# Nanobody changes at a helical site on an ester cyclase

A helix glutamine stood out at this site on a Pseudomonadota ester cyclase, touched by three side chains of the starting nanobody's CDR3 loop. All structures and outcomes described here were computed, and none was measured in an experiment.

Target sequence: MFKKPLLVFIIGLALSAGCSQDLAEVNKQTVRQMIAAINERDFEALDRLVAADVHRYSAATPGVTVENLEQFKAYLRQDLAAVPDASQEIKHLLGEDDLVAVHARYRGTQKGHFGPFPPTDKPLDIPFIAVLRLEQGKIAEMWVEWDNLNALTQLGHSPR

Starting nanobody (VHH): QVQLQESGGGLVQAGGSLRLSCAASGRTFSNYHMGWFRQAPGKEREFVATVSSSGGITVYADFVKGRFTLSRDNAKNMVYLQMNSLKPEDTAVYYCGAEVAINDYPHYDYADYWGQGTQVTVSS

Modelled complex:
């Protein structure tokens, strides 16, 4: 009867490792669901996936303010007005603690104004990197970056 | 989130004037670009004018040709469209629209929220 303490220790370690892995996997799944909702134009689904006070930071979109979910949805709608057929494909997805890192491919056709740049009808196909922080099961912060020189060159626009 | 109510529509003779008002209620009015749109029977809704959330940028459709003046009063949560030199082709339902501002540049043909509309009829 005294030789069972090792089994209790192993069970305790396995549960601890499973809880940490489960959190990272849940957070990665939340990010997959957000990207899927954006691809499907299901912006009502964002109410359960994204924090009401979400913040988006990007050097690639200077002068853009996103400090709440209403603004995030407006940002997404304005992106879709410029590129109505936009789609995002996840290439790599990594999770650790409350962070998820995404390497993804953005594709579409510029049919509307892209900021100050008039429509071109040209394809856009760019990689982007994002880091997302989740809090209480919802996306609370995101840092999103891509190469605007590459994007504008593909569209035939001069960098500003 | 924001609720919009138009007023000031009616029947007017060609060459006359009307002033449309849009009262905004609910959450923060200064977070929105505000615009006017119109829809004539059997036609698609079209852009008339928009003013940025700060009031610093105003854009008019080409057909306005200086006949209409858009203004906003953030203290009163009001947007006004002064319409002068009205023509029969200006006959439409006029809608107030609000666009969530994420930068200083309003869009020409877009709004996130709409009012109920007010009828403007210009007789010959």

Numbering runs sequentially along each chain and follows no antibody scheme. That glutamine, target Gln78, met binder Glu99, Ile102 and His107. Ile102 also lay against target Val64, Gln71 and Tyr75. Binder Asp112 formed a salt bridge with target Arg77, while binder Tyr32 and Tyr113 hydrogen-bonded to target Glu70. Each mutant was built on the best design so far and compared with it. All changes were to the binder, in CDR3 unless noted.

## p.Asn103Glu and p.Asp109Asn

The mutant with p.Asn103Glu and p.Asp109Asn scored above the starting design. Asn103 had only grazed target Gly63 and Val64, and the longer glutamate brushed Gln78 as well. Position 109 made no lasting contact with or without its charge. Binder Ile102 gained contact with target Ala74, while binder Ala101 lost a backbone hydrogen bond to Gln71. These small shifts did not clearly explain the gain. Both changes were carried forward.

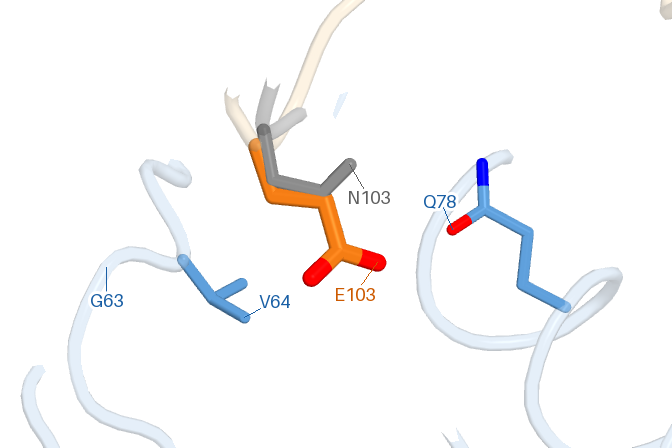
Close-up of p.Asn103Glu near target Gly63, Val64 and Gln78, with the old side chain gray, the new one orange and target residues blue. Dashes in these pictures mark polar contacts in a single prediction; only those that persist from model to model count as bonds in the text.

## p.Glu103Trp and p.Asp112Tyr

With p.Glu103Trp and p.Asp112Tyr, predicted affinity fell sharply, and the nanobody could not be placed reliably on the target. Tyrosine lacked the charge that had paired Asp112 with target Arg77, and tryptophan may have been too bulky beside the target's Gly63–Val64 loop. Either could have been responsible, and neither was kept.

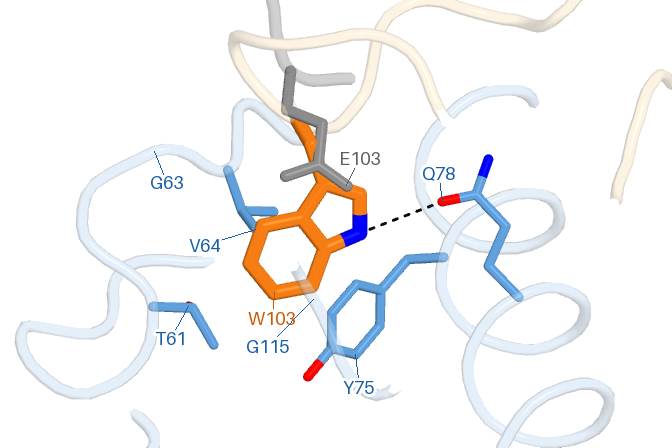
Close-up of p.Glu103Trp with target Gly63, Val64, Tyr75 and Gln78.

## p.Arg27Asn and p.Glu103Thr

Combining p.Arg27Asn in CDR1 with p.Glu103Thr left computed binding about level. Position 27 only skimmed target Glu70 as either residue. Thr103 settled against target Val64, a reasonable partner for its methyl group, and binder Ala101 regained its backbone hydrogen bond to Gln71. With no net benefit, Arg27 and Glu103 stayed.

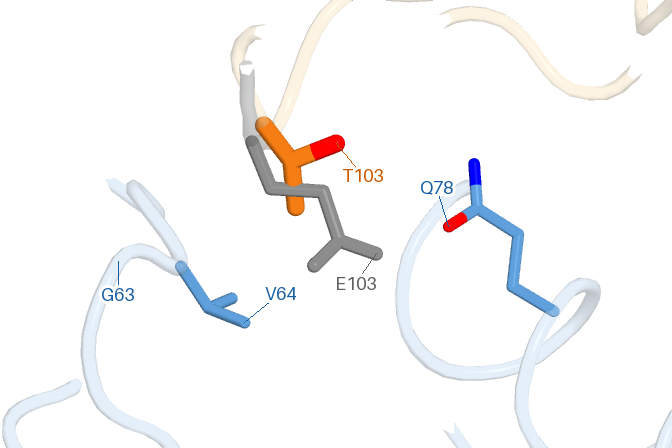
Close-up of p.Glu103Thr with target Gly63, Val64 and Gln78.

## p.Glu99Asp and p.His107Asn

The pair p.Glu99Asp and p.His107Asn was predicted to impair binding. Both smaller residues still reached target Gln78, Asp99 by a hydrogen bond and Asn107 by packing. Binder Tyr108 and Asn109 picked up target His113, but binder Tyr32 lost its hydrogen bond to Glu70 and binder Val100 its contact with Gln71. The loop may have shifted to let a shorter side chain reach. The mutant was set aside.

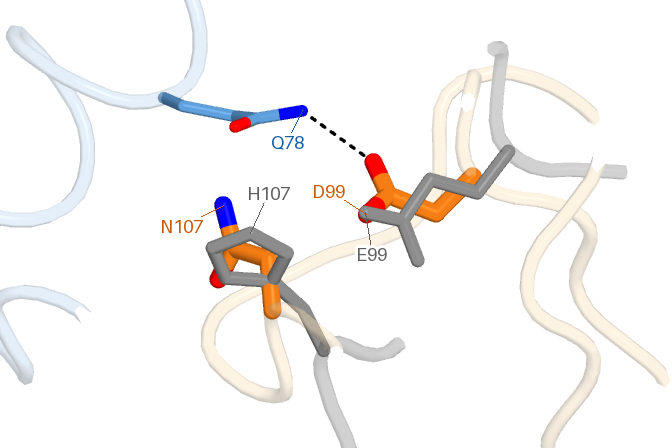
Close-up of p.His107Asn and p.Glu99Asp around target Gln78.

## p.Ala101Asp and p.Tyr113Arg

The mutant carrying p.Ala101Asp and p.Tyr113Arg scored far below the best design so far and was discarded. No dependable complex emerged. Binder Tyr113 had hydrogen-bonded to target Glu70, and arginine, though opposite in charge to glutamate, need not fit where a ring did. Ala101 had lightly touched target Gln71, so aspartate may also have forced a charge into a cramped spot.

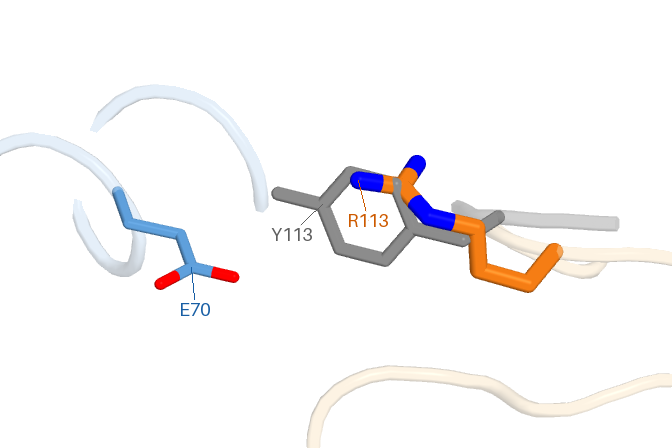
Close-up of p.Tyr113Arg beside target Glu70.

## p.Ile102Val and p.Tyr110Phe

Computed binding went down with p.Ile102Val and p.Tyr110Phe. Ile102 had nestled among target Val64, Gln71, Ala74, Tyr75 and Gln78. Valine, one carbon smaller, kept the backbone hydrogen bond with target Thr65 but packed only against Gln71. Phe110 retained tyrosine's contacts with target Arg77 and Gln78 and added Ala81, so the underfilled pocket seemed the likelier cause. Neither change was retained.

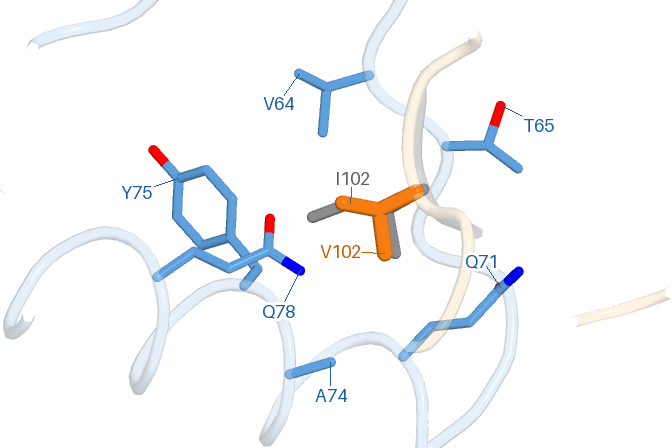
Close-up of p.Ile102Val with target Val64, Thr65, Gln71, Ala74, Tyr75 and Gln78.

## p.Ile102Asn and p.Glu103Pro

Together, p.Ile102Asn and p.Glu103Pro were predicted to impair binding severely, leaving the nanobody's position uncertain. Asparagine put a polar amide where isoleucine had offered a nonpolar surface to target Val64, Ala74 and Tyr75. Proline could also have constrained the backbone right beside the hydrogen bond to target Thr65. Both changes were dropped.

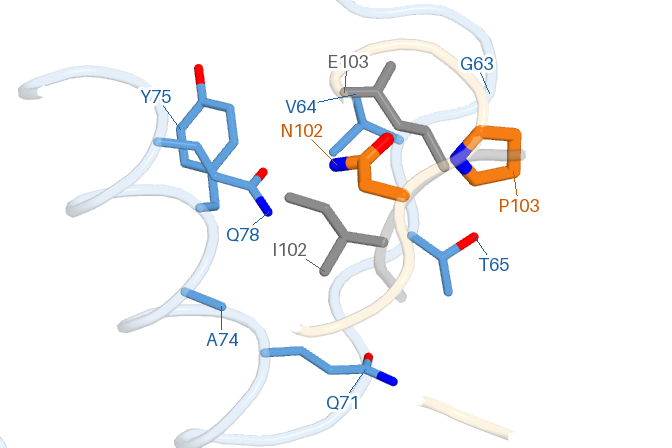
Close-up of p.Ile102Asn and p.Glu103Pro with target Gly63, Val64, Thr65, Tyr75 and Gln78.

## p.Ile102Leu and p.His107Val

Predicted affinity held roughly steady with p.Ile102Leu and p.His107Val. Leucine, as large and nonpolar as isoleucine, preserved the Thr65 bond and the packing on the target helix, giving up only Val64. Val107 rested on target Gln78 as histidine had. Binder Glu99 lost its hydrogen bond to Gln78 while Val100 gained one through its backbone. The pair appeared tolerated but was not adopted.

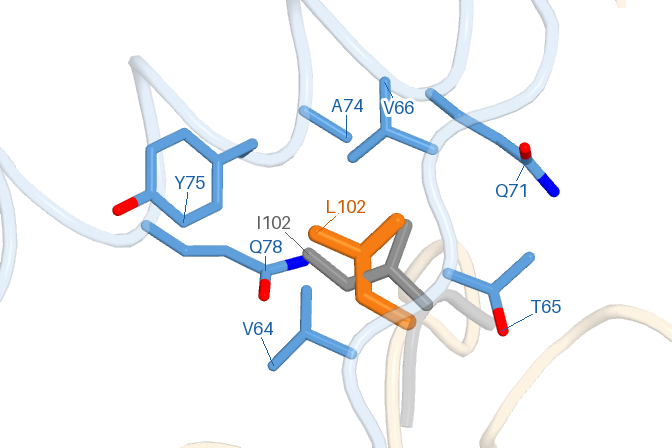
Close-up of p.Ile102Leu with target Val64, Thr65, Gln71, Ala74, Tyr75 and Gln78.

## p.Ile102Ala and p.Asp112Glu

A mutant with p.Ile102Ala and p.Asp112Glu was predicted to bind far worse, and yielded no trustworthy model of the complex. Alanine removed most of the side chain that had filled the pocket by target Tyr75. Glutamate kept the charge facing target Arg77, but its extra length may have disturbed the salt bridge. Ile102 and Asp112 remained.

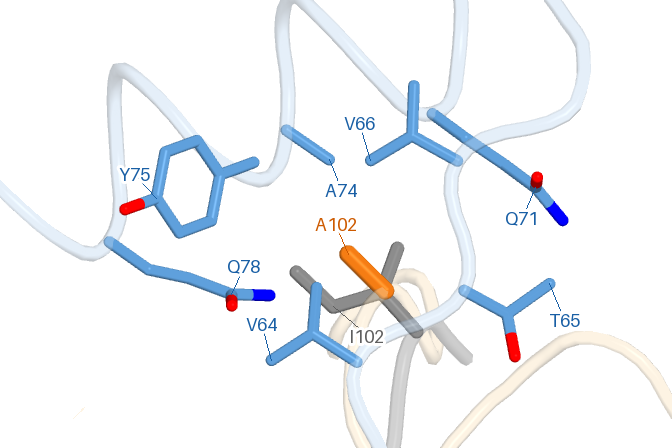
Close-up of p.Ile102Ala with target Val64, Gln71, Ala74, Tyr75 and Gln78.

## p.Glu99Asp and p.Ile102Val

When p.Glu99Asp was paired with p.Ile102Val, computed binding went down steeply, and no convincing arrangement was found. Each had already appeared in a mutant with a milder loss. Both shortened side chains that had reached target Gln78, and weakening two neighboring holds at once may have been more than the loop could absorb. Neither was kept.

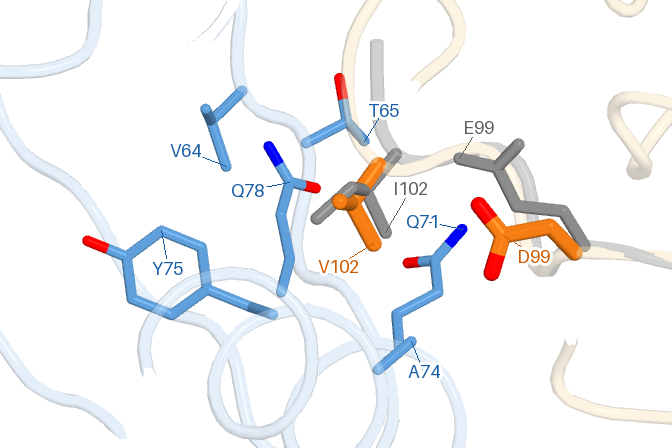
Close-up of p.Ile102Val and p.Glu99Asp with target Val64, Gln71, Tyr75 and Gln78.

## p.Ile102Met and p.Tyr110Gln

The combination of p.Ile102Met and p.Tyr110Gln scored below the best design so far and was set aside. Methionine made the same contacts leucine had, missing only target Val64, though its flexibility may have carried a cost. Gln110 lost the ring's packing against target Arg77 and merely brushed Gln78, with no new partner in exchange. Either change could account for the decline.

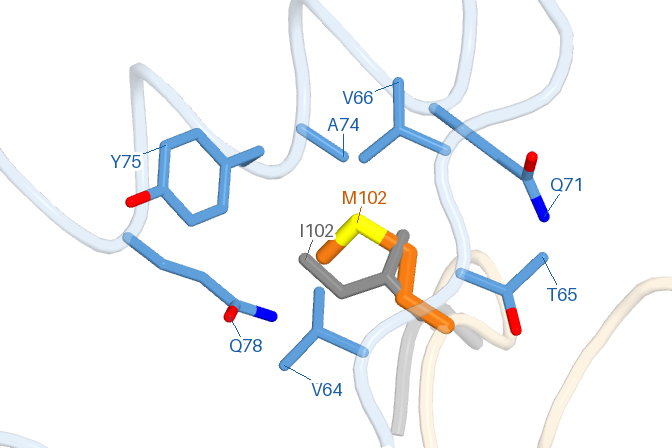
Close-up of p.Ile102Met with target Val64, Thr65, Gln71, Ala74, Tyr75 and Gln78.

## p.Val100Thr and p.Tyr110Glu

Predicted affinity fell with p.Val100Thr and p.Tyr110Glu. Threonine kept valine's packing on target Glu70, Gln71 and Ala74 and added a hydrogen bond to Glu70. Glu110 still lay against target Arg77 and Gln78 but formed no salt bridge. The contacts did not explain the loss, although shielding polar groups from water can cost more than a new bond repays. The changes were not taken forward.

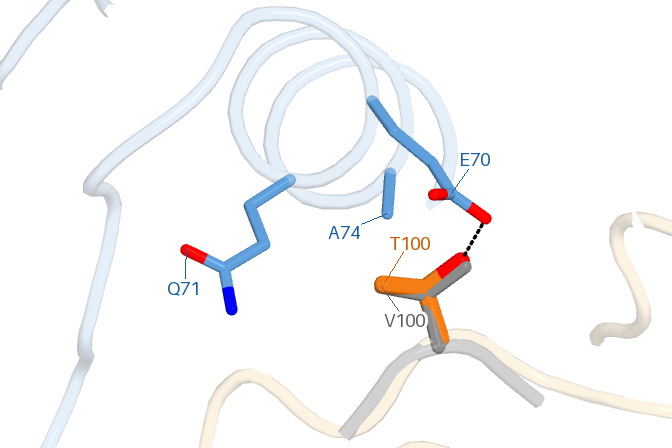
Close-up of p.Val100Thr with target Glu70, Gln71 and Ala74.

## p.Glu99Tyr and p.Tyr110Lys

Introducing p.Glu99Tyr and p.Tyr110Lys was predicted to impair binding greatly, and the binding mode became unclear. A bulky ring replaced the glutamate that had hydrogen-bonded to target Gln78, and lysine brought a positive charge to a position that had rested on target Arg77. Crowding and repulsion were both plausible causes. The mutant was discarded.

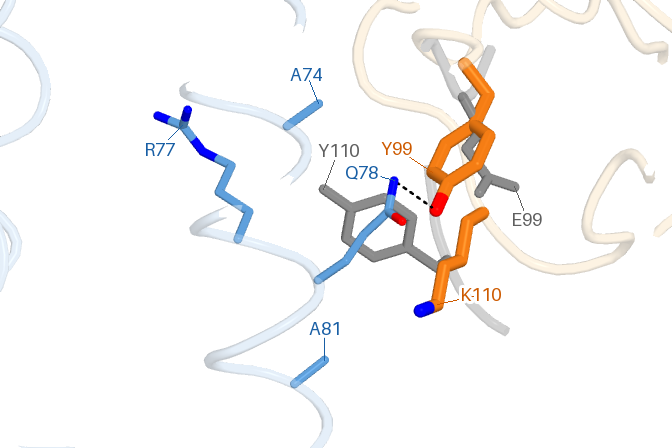
Close-up of p.Tyr110Lys and p.Glu99Tyr with target Ala74, Arg77, Gln78 and Ala81.

## p.Tyr110His and p.Tyr113Gly

With p.Tyr110His and p.Tyr113Gly, the nanobody was predicted to bind much worse. His110 kept a ring against target Arg77 and Gln78 and also reached Ala81. Binder Gly113 lost the hydrogen bond to target Glu70 and made no stable contact. That pointed to the missing tyrosine, which may also have braced the base of CDR3, as the main cause. Both tyrosines stayed.

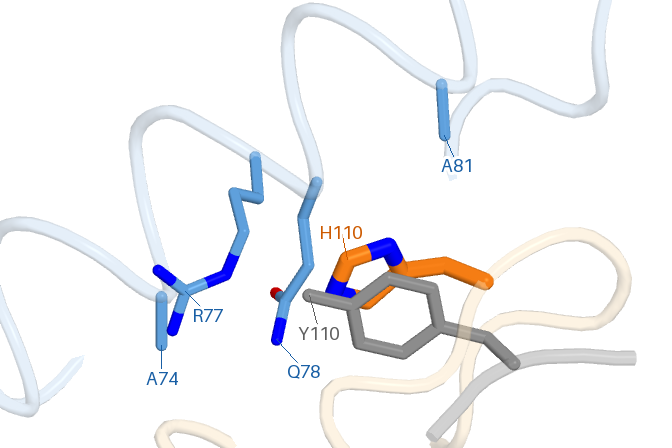
Close-up of p.Tyr110His with target Ala74, Arg77, Gln78 and Ala81.

## p.Glu99Gln and p.Tyr110Thr

Computed binding went up with p.Glu99Gln and p.Tyr110Thr. Gln99 gave up the hydrogen bond to target Gln78, and the small Thr110 left Arg77 and Gln78 for Ala81. Nearby, binder Tyr108 came to rest on target His113, and binder Asn109 on target Ala81 and Gly112. Removing the ring or the charge may have let this stretch of CDR3 settle toward the target's Gly112–His113 loop. Both changes were carried forward.

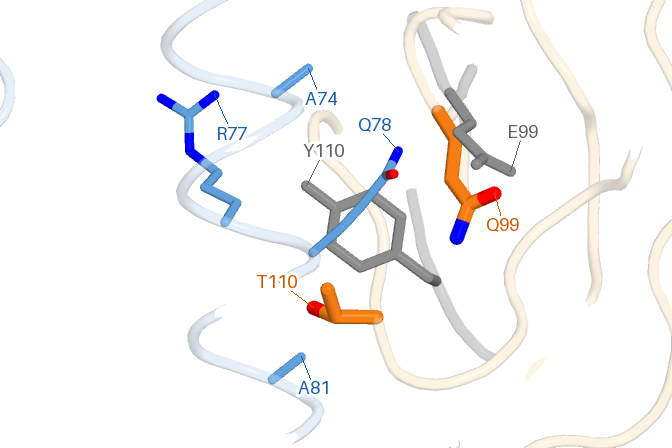
Close-up of p.Tyr110Thr and p.Glu99Gln with target Ala74, Arg77, Gln78 and Ala81.

## p.Tyr108Leu and p.Asp112Thr

The mutant bearing p.Tyr108Leu and p.Asp112Thr scored below the new best design so far. Leu108 still lay against target His113, and binder Tyr105 gained contact with target Pro116. The neutral Thr112, however, lost both the salt bridge to target Arg77 and the packing on Ala74, which was the more likely explanation. Neither change was kept.

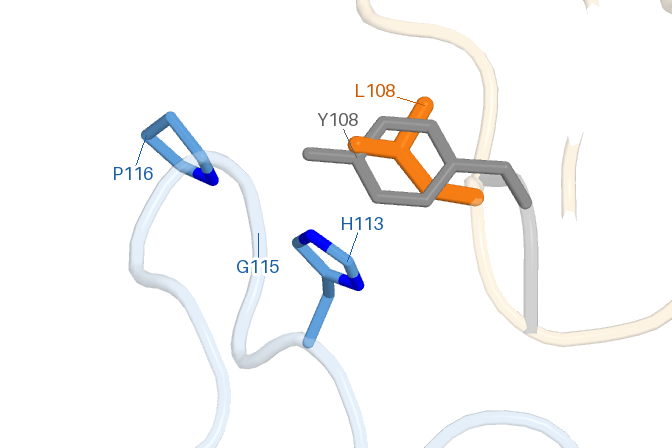
Close-up of p.Tyr108Leu with target His113, Gly115 and Pro116.

## p.His107Asn and p.Tyr108Arg

The changes p.His107Asn and p.Tyr108Arg were predicted to improve binding. Asn107 lost histidine's hydrogen bond to target Gln78 but still packed against it, and the long Arg108 took over tyrosine's contact with target His113. Binder Gln99 and Thr110 closed in on Gln78, and the Val100 backbone hydrogen-bonded to it, suggesting a snugger fit. Asn107 had earlier lost ground alongside Asp99, so its value may depend on its neighbors. Both changes were carried forward.

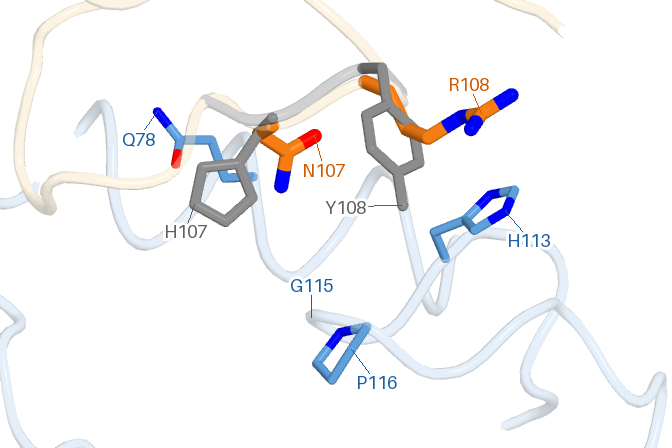
Close-up of p.His107Asn and p.Tyr108Arg with target Gln78, His113, Gly115 and Pro116.

## The resulting design

That mutant was the best overall. It scored far above the start, with a confidently modelled interface, and carried p.Glu99Gln, p.Asn103Glu, p.His107Asn, p.Tyr108Arg, p.Asp109Asn and p.Tyr110Thr.

Final nanobody: QVQLQESGGGLVQAGGSLRLSCAASGRTFSNYHMGWFRQAPGKEREFVATVSSSGGITVYADFVKGRFTLSRDNAKNMVYLQMNSLKPEDTAVYYCGAQVAIEDYPNRNTADYWGQGTQVTVSS

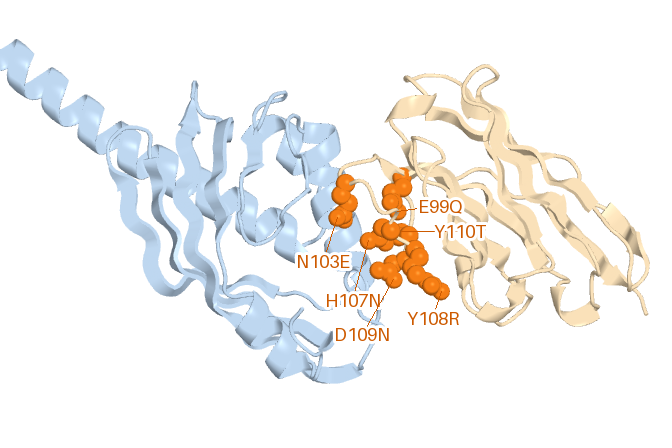
The whole final complex, with the target pale blue, the binder pale orange and the side chains that differ from the start as orange spheres.

## What the predictions favored against this target

Because changes always came in pairs, preferences at single positions were inferences. The predictions favored a full-sized, branched, nonpolar residue at binder position 102, isoleucine or perhaps leucine, lying among target Val64, Gln71, Ala74, Tyr75 and Gln78 with its backbone bonded to Thr65. They also favored binder Val100 against the helix, Asp112 paired with target Arg77, and Tyr113 bonded to target Glu70, which also formed a salt bridge with binder Arg27 in the final model.

Around target Gln78, the preferred set was neutral and polar: binder Gln99, Asn107 and Thr110. Binder Arg108 and Asn109 extended the interface to target His113, and position 103 accepted glutamate or threonine beside target Val64.

The predictions argued against shrinking position 102 or making it polar, and against replacing Asp112 or Tyr113. Aspartate or tyrosine at 99, aspartate at 101, tryptophan or proline at 103, and a charge at 110 appeared only in mutants predicted to bind worse.